Mutating a minibinder against a carboxymuconolactone decarboxylase family protein

The target was a carboxymuconolactone decarboxylase family protein from Nocardiaceae. Its binding site combined a loop bearing two prolines and a phenylalanine with helices that presented both hydrophobic and charged side chains.

Target sequence: MPADQRERGLAMMDRVYGPGYHELVPPEEHSFPSAEETVRHLFGDIWSRPGLGMRERRLITIGATAMLGRADLLETQARGALLAGDLTAEELREIVLHLHFYVGWPNATSIMAAVEKVIRGS

Starting sequence of the 94-residue minibinder: MSKEEKLKKLRKLLSLVEKLIENPTNENIQKVKEEAERDLEKMAIGDYQMANRKLVVVQKFEMAMAFEDEEDKKKVLRDIRYILRKAIEKVEAQ

In silico complex, binder last:
Amino acid sequence: MPADQRERGLAMMDRVYGPGYHELVPPEEHSFPSAEETVRHLFGDIWSRPGLGMRERRLITIGATAMLGRADLLETQARGALLAGDLTAEELREIVLHLHFYVGWPNATSIMAAVEKVIRGS
Amino acid sequence: MSKEEKLKKLRKLLSLVEKLIENPTNENIQKVKEEAERDLEKMAIGDYQMANRKLVVVQKFEMAMAFEDEEDKKKVLRDIRYILRKAIEKVEAQ
Repeated sequence: MPADQRERGLAMMDRVYGPGYHELVPPEEHSFPSAEETVRHLFGDIWSRPGLGMRERRLITIGATAMLGRADLLETQARGALLAGDLTAEELREIVLHLHFYVGWPNATSIMAAVEKVIRGS
Repeated sequence: MSKEEKLKKLRKLLSLVEKLIENPTNENIQKVKEEAERDLEKMAIGDYQMANRKLVVVQKFEMAMAFEDEEDKKKVLRDIRYILRKAIEKVEAQ
């Protein structure tokens, strides 16, 4: 993978998760090919493809994360959306309400707590 | 939390991670993870960059415990060391 694609991936990670996020990506992550593909391919290519915009990609990703019940990942995704202005606090609450009926009550409760934590911390 | 308090806690966490790299048992990794999570959560109040650092660090501790191979554990723990060193640099520069 070319070095410029990795740089684009790091820049996209900052756009998705907030300024400075790329600093969390150590050089040694090359030791796991899946981590390198995440930076170079997912963030360096897929996120910028024109078929869906950033907002739509965030909504899909939030839905997938909520179904997994990963409130910790949801915090990062919700925070990134607020920082970028791609979603508002009101929209995040609407997303949680909608997902209550699709991801099951235990998942819905934990994602609600995660979203409210992020909104309170803004 | 003051700059000085943040640096003291981050430097302690860094020292603990360096010891883990020498002897990365899951019991010890779990203990350091719990301390890091508590300290980083406090530092993350009003600081989204530290909130992101906390999430990634906690995920990497879990990843390190999931590997059976000691060298794989050490590789992940070195990532945590890198992240903590960068966090100290950023706090020092404030």

The binder's third helix lay against target Tyr21, Leu24 and Arg79, while its fourth followed the target loop from Pro26 to Phe32. All structures and outcomes described here were computed, so they are plausible predictions that no measurement has confirmed. Each round mutated the reference, meaning the best design so far, and was judged against it.

Round 1 tested Asn52Ala in the third helix. Asn52 rested against target Tyr21 and hydrogen-bonded to target Arg79 and the backbone of target Tyr17. Once the mutation was introduced, predicted binding became weaker. Alanine kept the Tyr21 contact, but its methyl group could form neither hydrogen bond, which probably explained the loss. The starting design remained the reference.

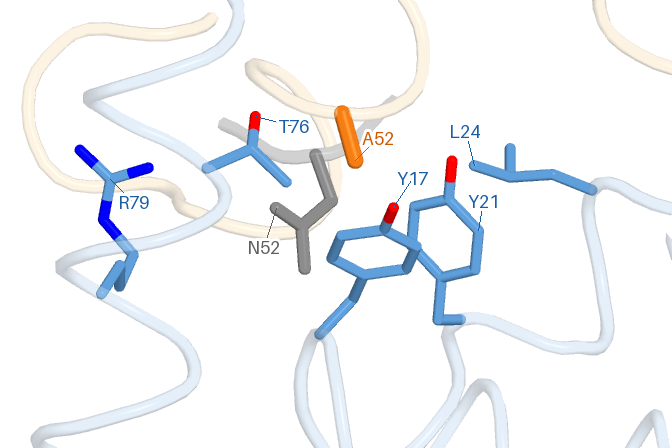
Asn52Ala, with the old side chain in gray, the new one in orange, and target Tyr17, Tyr21 and Arg79 among the residues in blue. Dashes in these pictures mark polar contacts in a single prediction; the text counts only contacts that most of the models share.

Round 2 combined Tyr48Gln+Leu55Asn+Asp79Tyr. Tyr48 covered target Gly18, Pro19, Arg79 and Leu83, Leu55 touched target Asp72 and Thr76, and Asp79 met target Pro26. For this binder, the combination was predicted to hinder binding. Gln48 lost target Gly18 and Pro19, including a backbone hydrogen bond. New hydrogen bonds, from Asn55 and Gln59 to target Asp72 and from Tyr79 to the backbone of target Leu24, apparently did not make up for the reduced packing, though no single mutation could be blamed.

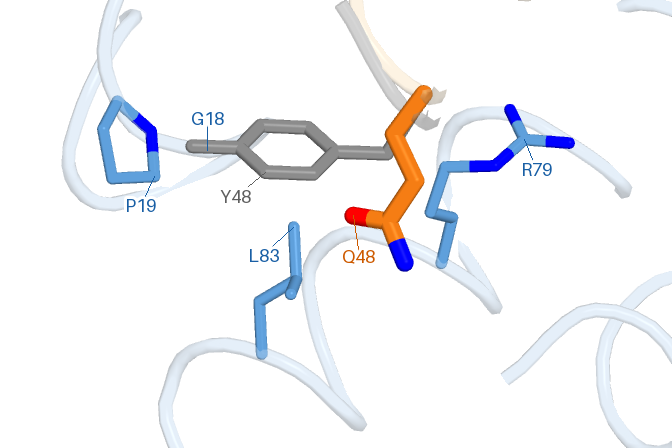
Tyr48Gln beside target Gly18, Pro19, Arg79 and Leu83.

Round 3 made Ala66Ser at a third-helix position with no lasting target contact. The modelled variant behaved as a binder equivalent to the reference. Serine found no target partner either, so its added hydroxyl presumably had little to contribute.

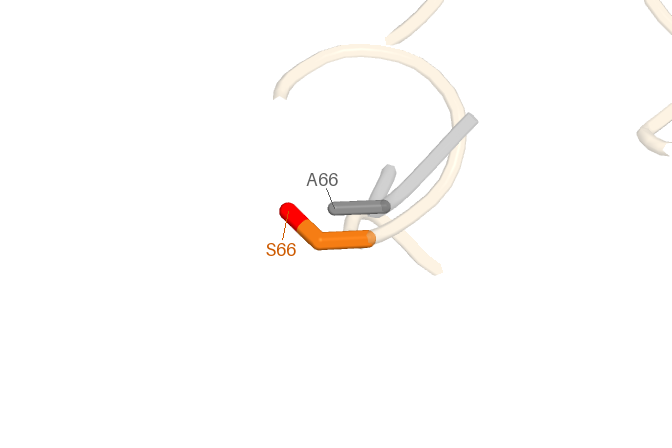
Ala66Ser, with no target residue near enough to draw.

Round 4 tried Lys86Ile in the fourth helix, where lysine only grazed target Glu23. Predicted binding of the target remained comparable. Isoleucine grazed the same residue, suggesting that the lysine's positive charge had done little for the interface.

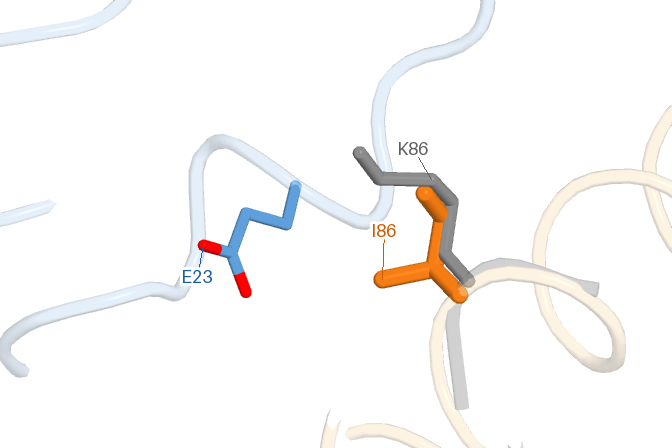
Lys86Ile near target Glu23.

Round 5 introduced Val56Leu+Asp79Asn+Tyr82Leu. Val56 sat against target Tyr21 and Leu24, Asp79 against target Pro26, and Tyr82 across target Pro26 and Pro27. By prediction, the set probably made no difference to binding. Asn79 added a hydrogen bond to the backbone of target His30, but Leu56 lost target Tyr21, Leu82 hardly reached the prolines, and Asn52 lost its bond to target Arg79. The gain and losses may have cancelled.

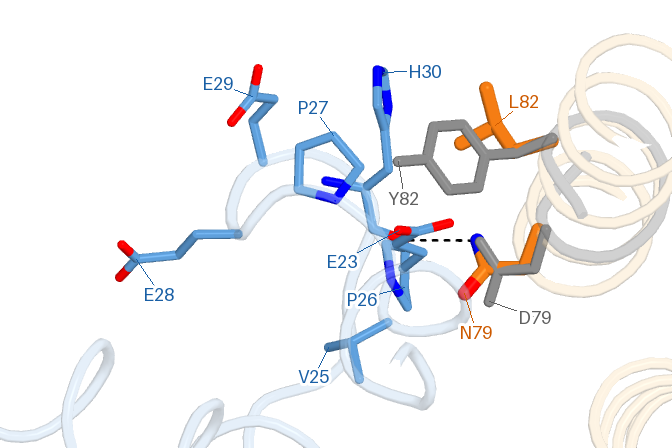
Asp79Asn+Tyr82Leu along the target loop, including Pro26, Pro27 and His30.

Round 6 tested Tyr82Trp, enlarging the ring that lay on target Pro26 and Pro27. In this model, the mutation appeared to leave the binder no better or worse at binding. Tryptophan kept both prolines and spread onto target Glu23, Leu24 and Val25. The contacts did not explain why this wider footprint brought no benefit.

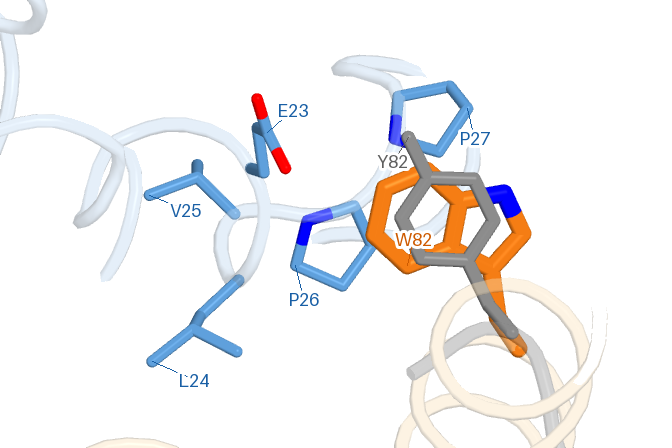
Tyr82Trp against target Glu23, Leu24, Val25, Pro26 and Pro27.

Round 7 combined Asn52His+Asp72Gln+Tyr82Thr. Asn52 bridged target Tyr17 and Arg79, the binder's Asp72 brushed target Phe32, and Tyr82 covered the loop prolines. With these mutations in place, the design became a far weaker binder in the prediction. It could not be placed reliably on the target, so its contacts were unknown. Losing Asn52 was a reasonable suspect after round 1, but the other mutations could have contributed.

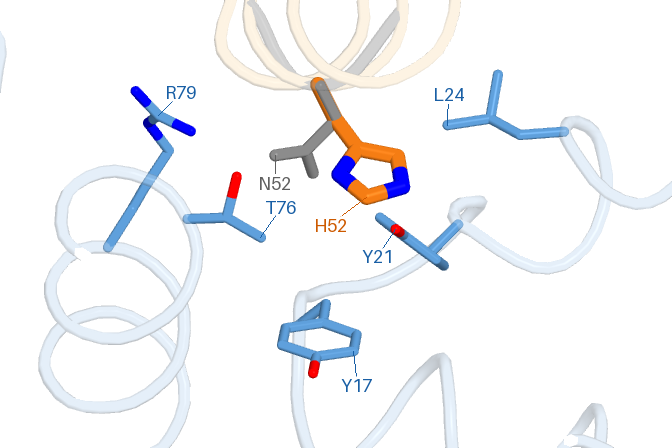
Asn52His, overlaid on the earlier design's pose, near target Tyr17, Tyr21 and Arg79.

Round 8 made Tyr82Phe, removing the hydroxyl from the ring over target Pro26 and Pro27. For this binder, the change was computed to be binding-neutral. Phenylalanine retained both prolines and also touched target Val25. Aromatic faces stack well on proline rings, and the hydroxyl seemed dispensable here.

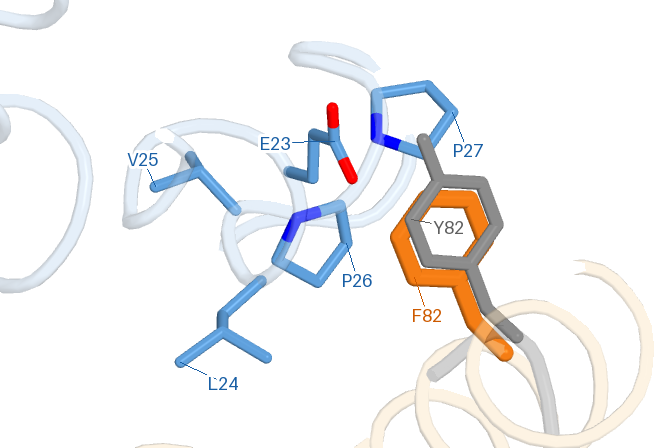
Tyr82Phe beside target Val25, Pro26 and Pro27.

Round 9 tried Lys86Arg, replacing the lysine at the edge of target Glu23. The variant behaved in the model as the reference's equal. Arginine formed a salt bridge with that glutamate, perhaps of little value because binder Lys90 already paired with it and water competes for exposed charges.

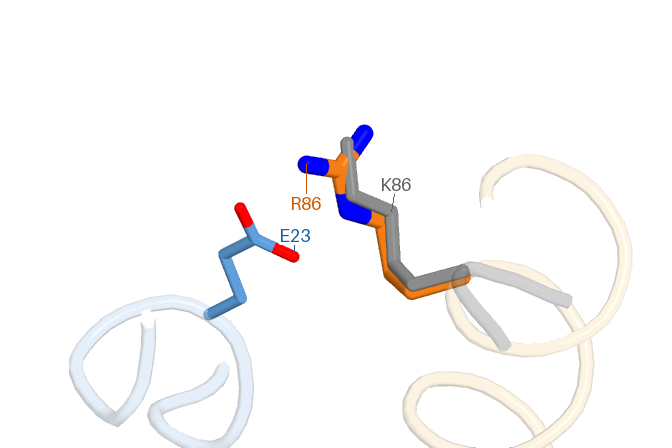
Lys86Arg near target Glu23.

Round 10 introduced Ala87Gly in the fourth helix, where alanine made no persistent contact with the target. Predicted binding after this mutation improved, and the variant became the reference. Glycine made no such contact either, leaving the gain unexplained. It usually destabilizes helices, although removing a methyl group here might have let the helix settle differently.

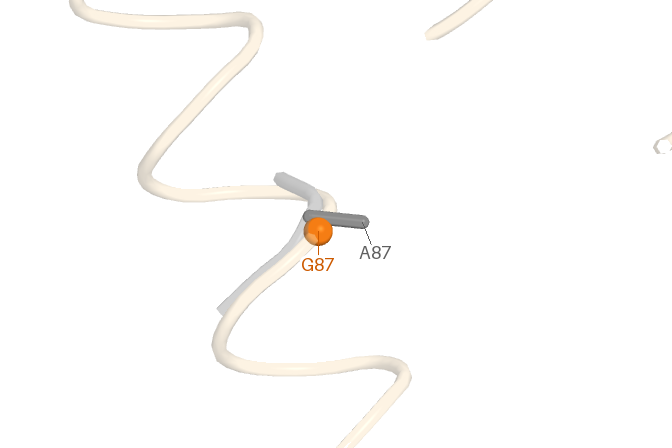
Ala87Gly, with no target residue close enough to show.

Round 11 added Glu89Lys to the new reference, reversing a fourth-helix charge that had no steady target partner. The prediction was that this probably made no difference to binding. Lysine also stayed out of the interface, presumably too far away for its charge to matter.

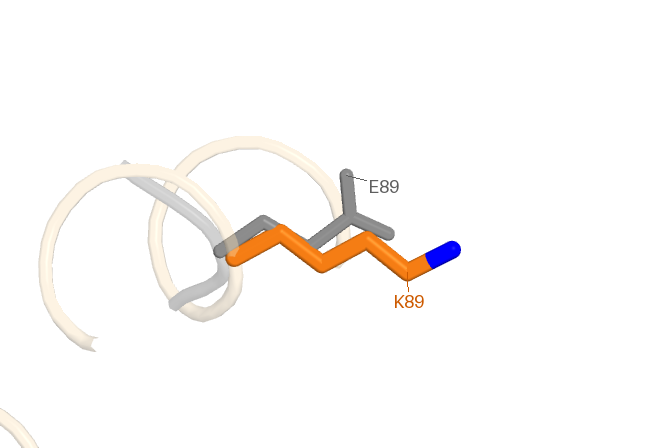
Glu89Lys, with no target residue within drawing range.

Round 12 tested Asn52Gly+Lys75Gln+Lys86Asn. Asn52 engaged target Tyr17, Tyr21 and Arg79, Lys75 leaned on target Phe32, and Lys86 skimmed target Glu23. In this model, the set appeared to leave the binder far worse at binding. Gln75 hydrogen-bonded to the backbone of target His30, and Asn86 to target Glu23. However, Gly52 lost both of the asparagine's hydrogen bonds, and Val56 came off target Tyr21. Emptying position 52, and perhaps loosening its helix, was the likeliest cause, though it was not tested separately.

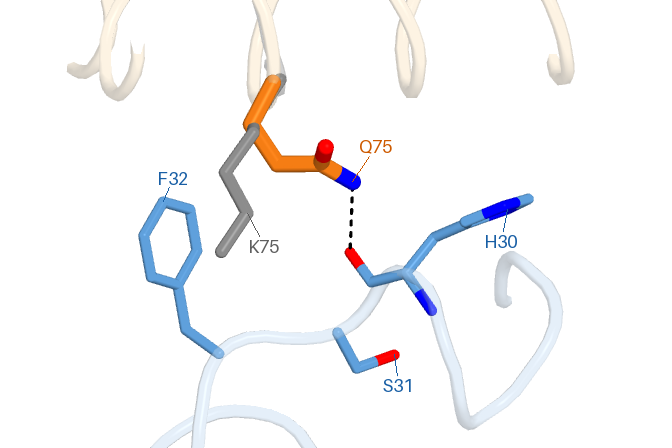
Lys75Gln beside target His30, Ser31 and Phe32.

Round 13 combined Leu55Asn+Val76Thr+Asp79Ile. Leu55 lay against target Asp72 and Thr76, Val76 against target Phe32, and Asp79 against target Pro26. Once these were introduced, the design became a far tighter predicted binder and took over as the reference, retaining Gly87. Ile79 touched both target Pro26 and Phe32, while binder Thr76 scarcely reached the latter. Asn55 hydrogen-bonded to target Glu75, and the unchanged Gln59 to target Asp72.

The likely reason was better matched chemistry: a hydrophobic side chain replaced a charge between two nonpolar rings, and an amide replaced leucine beside acidic residues. The gain came even though Tyr48 lost target Gly18 and its hydrogen bond to target Pro19, and Asn52 lost its bond to target Tyr17. No mutation could be credited alone, and Leu55Asn had also been part of the unfavorable set in round 2.

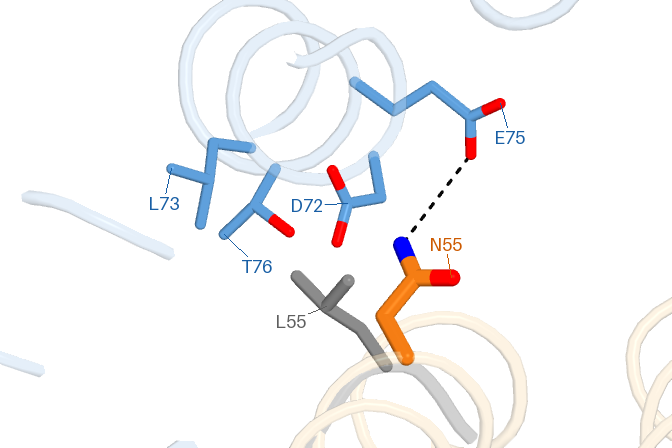
Leu55Asn among target Asp72, Leu73, Glu75 and Thr76.

Round 14 made Asn52Leu+Gln59Arg+Asp72Trp. Asn52 touched target Tyr21 and bonded to target Arg79, Gln59 bonded to target Asp72, and the binder's own Asp72 brushed target Phe32. For this binder, the trio was predicted to hinder binding severely. Leu52 kept target Tyr21, Arg59 lay on target Leu73 and Trp72 met target Phe32, but both hydrogen bonds disappeared. Their loss may have outweighed the new packing and the bonds gained from Tyr48 to target Pro19 and from Asn55 to target Thr76.

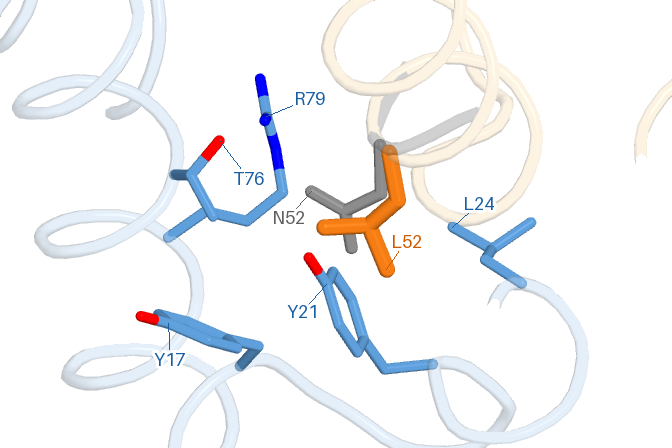
Asn52Leu near target Tyr17, Tyr21 and Arg79.

Round 15 tried Lys42Ala+Tyr48His+Gln49Lys. Lys42, in the second helix, had no stable target contact, Tyr48 covered target Pro19, Arg79 and Leu83, and Gln49 hydrogen-bonded to that proline's backbone. The modelled variant bound much like the reference. His48 exchanged target Pro19 for Ser122, and Lys49 lost the backbone bond. Asn52 regained its bond to target Tyr17, possibly compensating.

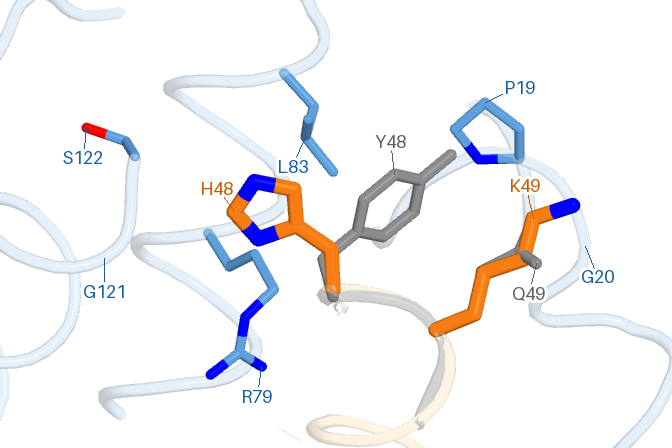
Tyr48His+Gln49Lys near target Pro19, Arg79, Leu83 and Ser122.

Round 16 isolated Tyr48His, replacing the ring on target Pro19, Arg79 and Leu83. Computed binding remained comparable. Histidine kept the latter two contacts, and Asn52 again recovered target Tyr17, so a smaller ring seemed adequate here.

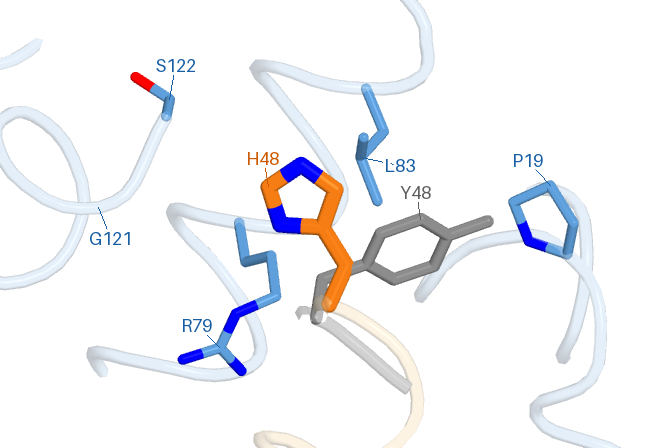
Tyr48His beside target Pro19, Arg79 and Leu83.

Round 17 combined Leu20Val+Gln49Lys+Asp72Leu. Leu20, in the first helix, had no regular target contact, Gln49 bonded to target Pro19, and binder Asp72 grazed target Phe32. As modelled, these mutations probably left binding unchanged. Val20 and Leu72 gained no contacts, Lys49 lost the hydrogen bond, and Lys75 slipped off target Ser31, suggesting that neither lost interaction was essential.

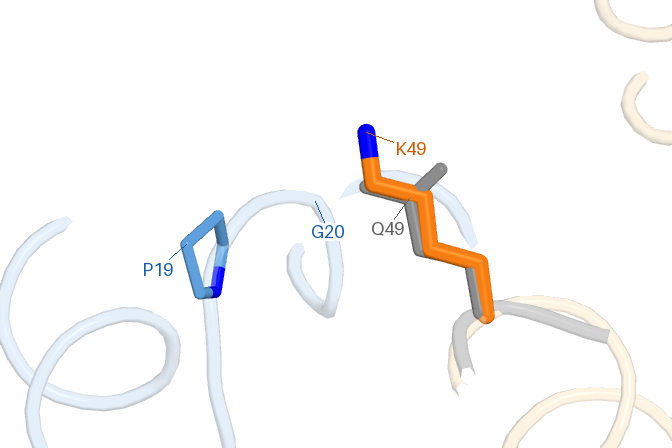
Gln49Lys near target Pro19 and Gly20.

Round 18 tested Thr76Lys in the binder's fourth helix, where threonine only just reached target Phe32. In this model, the mutation appeared to leave the binder much worse at binding. Lysine lay against Phe32, but binder Met63 lost its contact with that ring. The long, charged side chain probably disturbed a hydrophobic cluster that had accommodated the smaller valine and threonine.

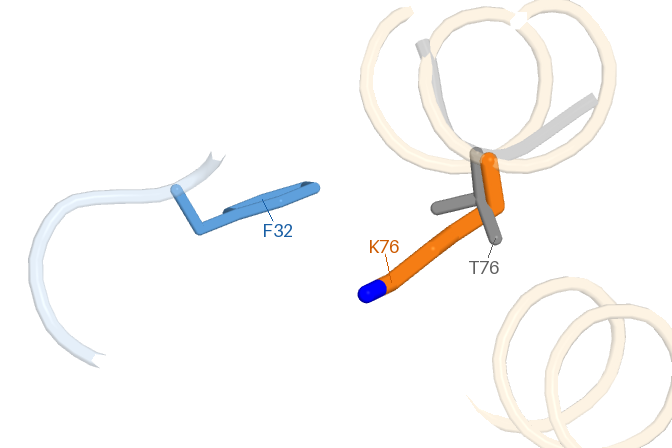
Thr76Lys beside target Phe32.

The best design overall was the one from round 13. It carried Leu55Asn+Val76Thr+Asp79Ile+Ala87Gly, had a confidently modelled interface, and was predicted to bind far better than the starting design.

Final sequence: MSKEEKLKKLRKLLSLVEKLIENPTNENIQKVKEEAERDLEKMAIGDYQMANRKNVVVQKFEMAMAFEDEEDKKKTLRIIRYILRKGIEKVEAQ

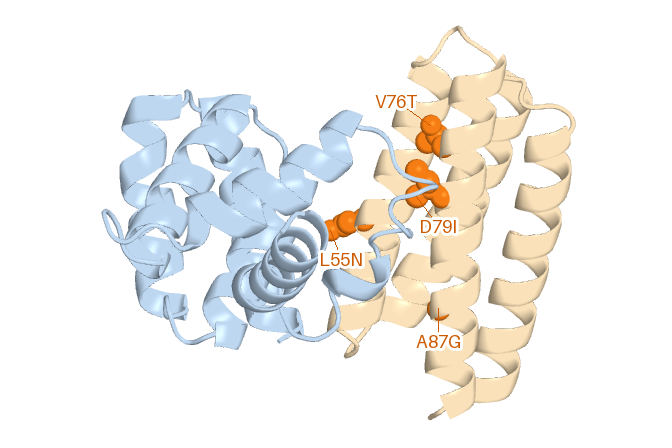
The final complex, with the target in pale blue, the binder in pale orange and the side chains that differ from the start as orange spheres.

Taken together, the predictions favored a binder that met the target's polar helical residues with amides. Asn52 lay on target Tyr21 and bonded to target Arg79, and every variant that replaced it fared worse. Either of its original hydrogen bonds could apparently be spared, but not both. In the best design, Asn55 and Gln59 added bonds to target Glu75 and Asp72.

On the nonpolar part of the site, the favored design placed Val56 and Ile83 on target Leu24, Met63 and Phe67 on target Phe32, and hydrophobic Ile79 between target Pro26 and Phe32. A small side chain suited binder position 76, and glycine at 87 helped for unclear reasons. Binder positions 48 and 82 tolerated other aromatic rings, while single changes at 66, 86 and 89 offered nothing. The predictions argued against replacing Asn52, crowding target Phe32 with a long charged residue at binder position 76, or assuming that extra contacts would bring tighter binding.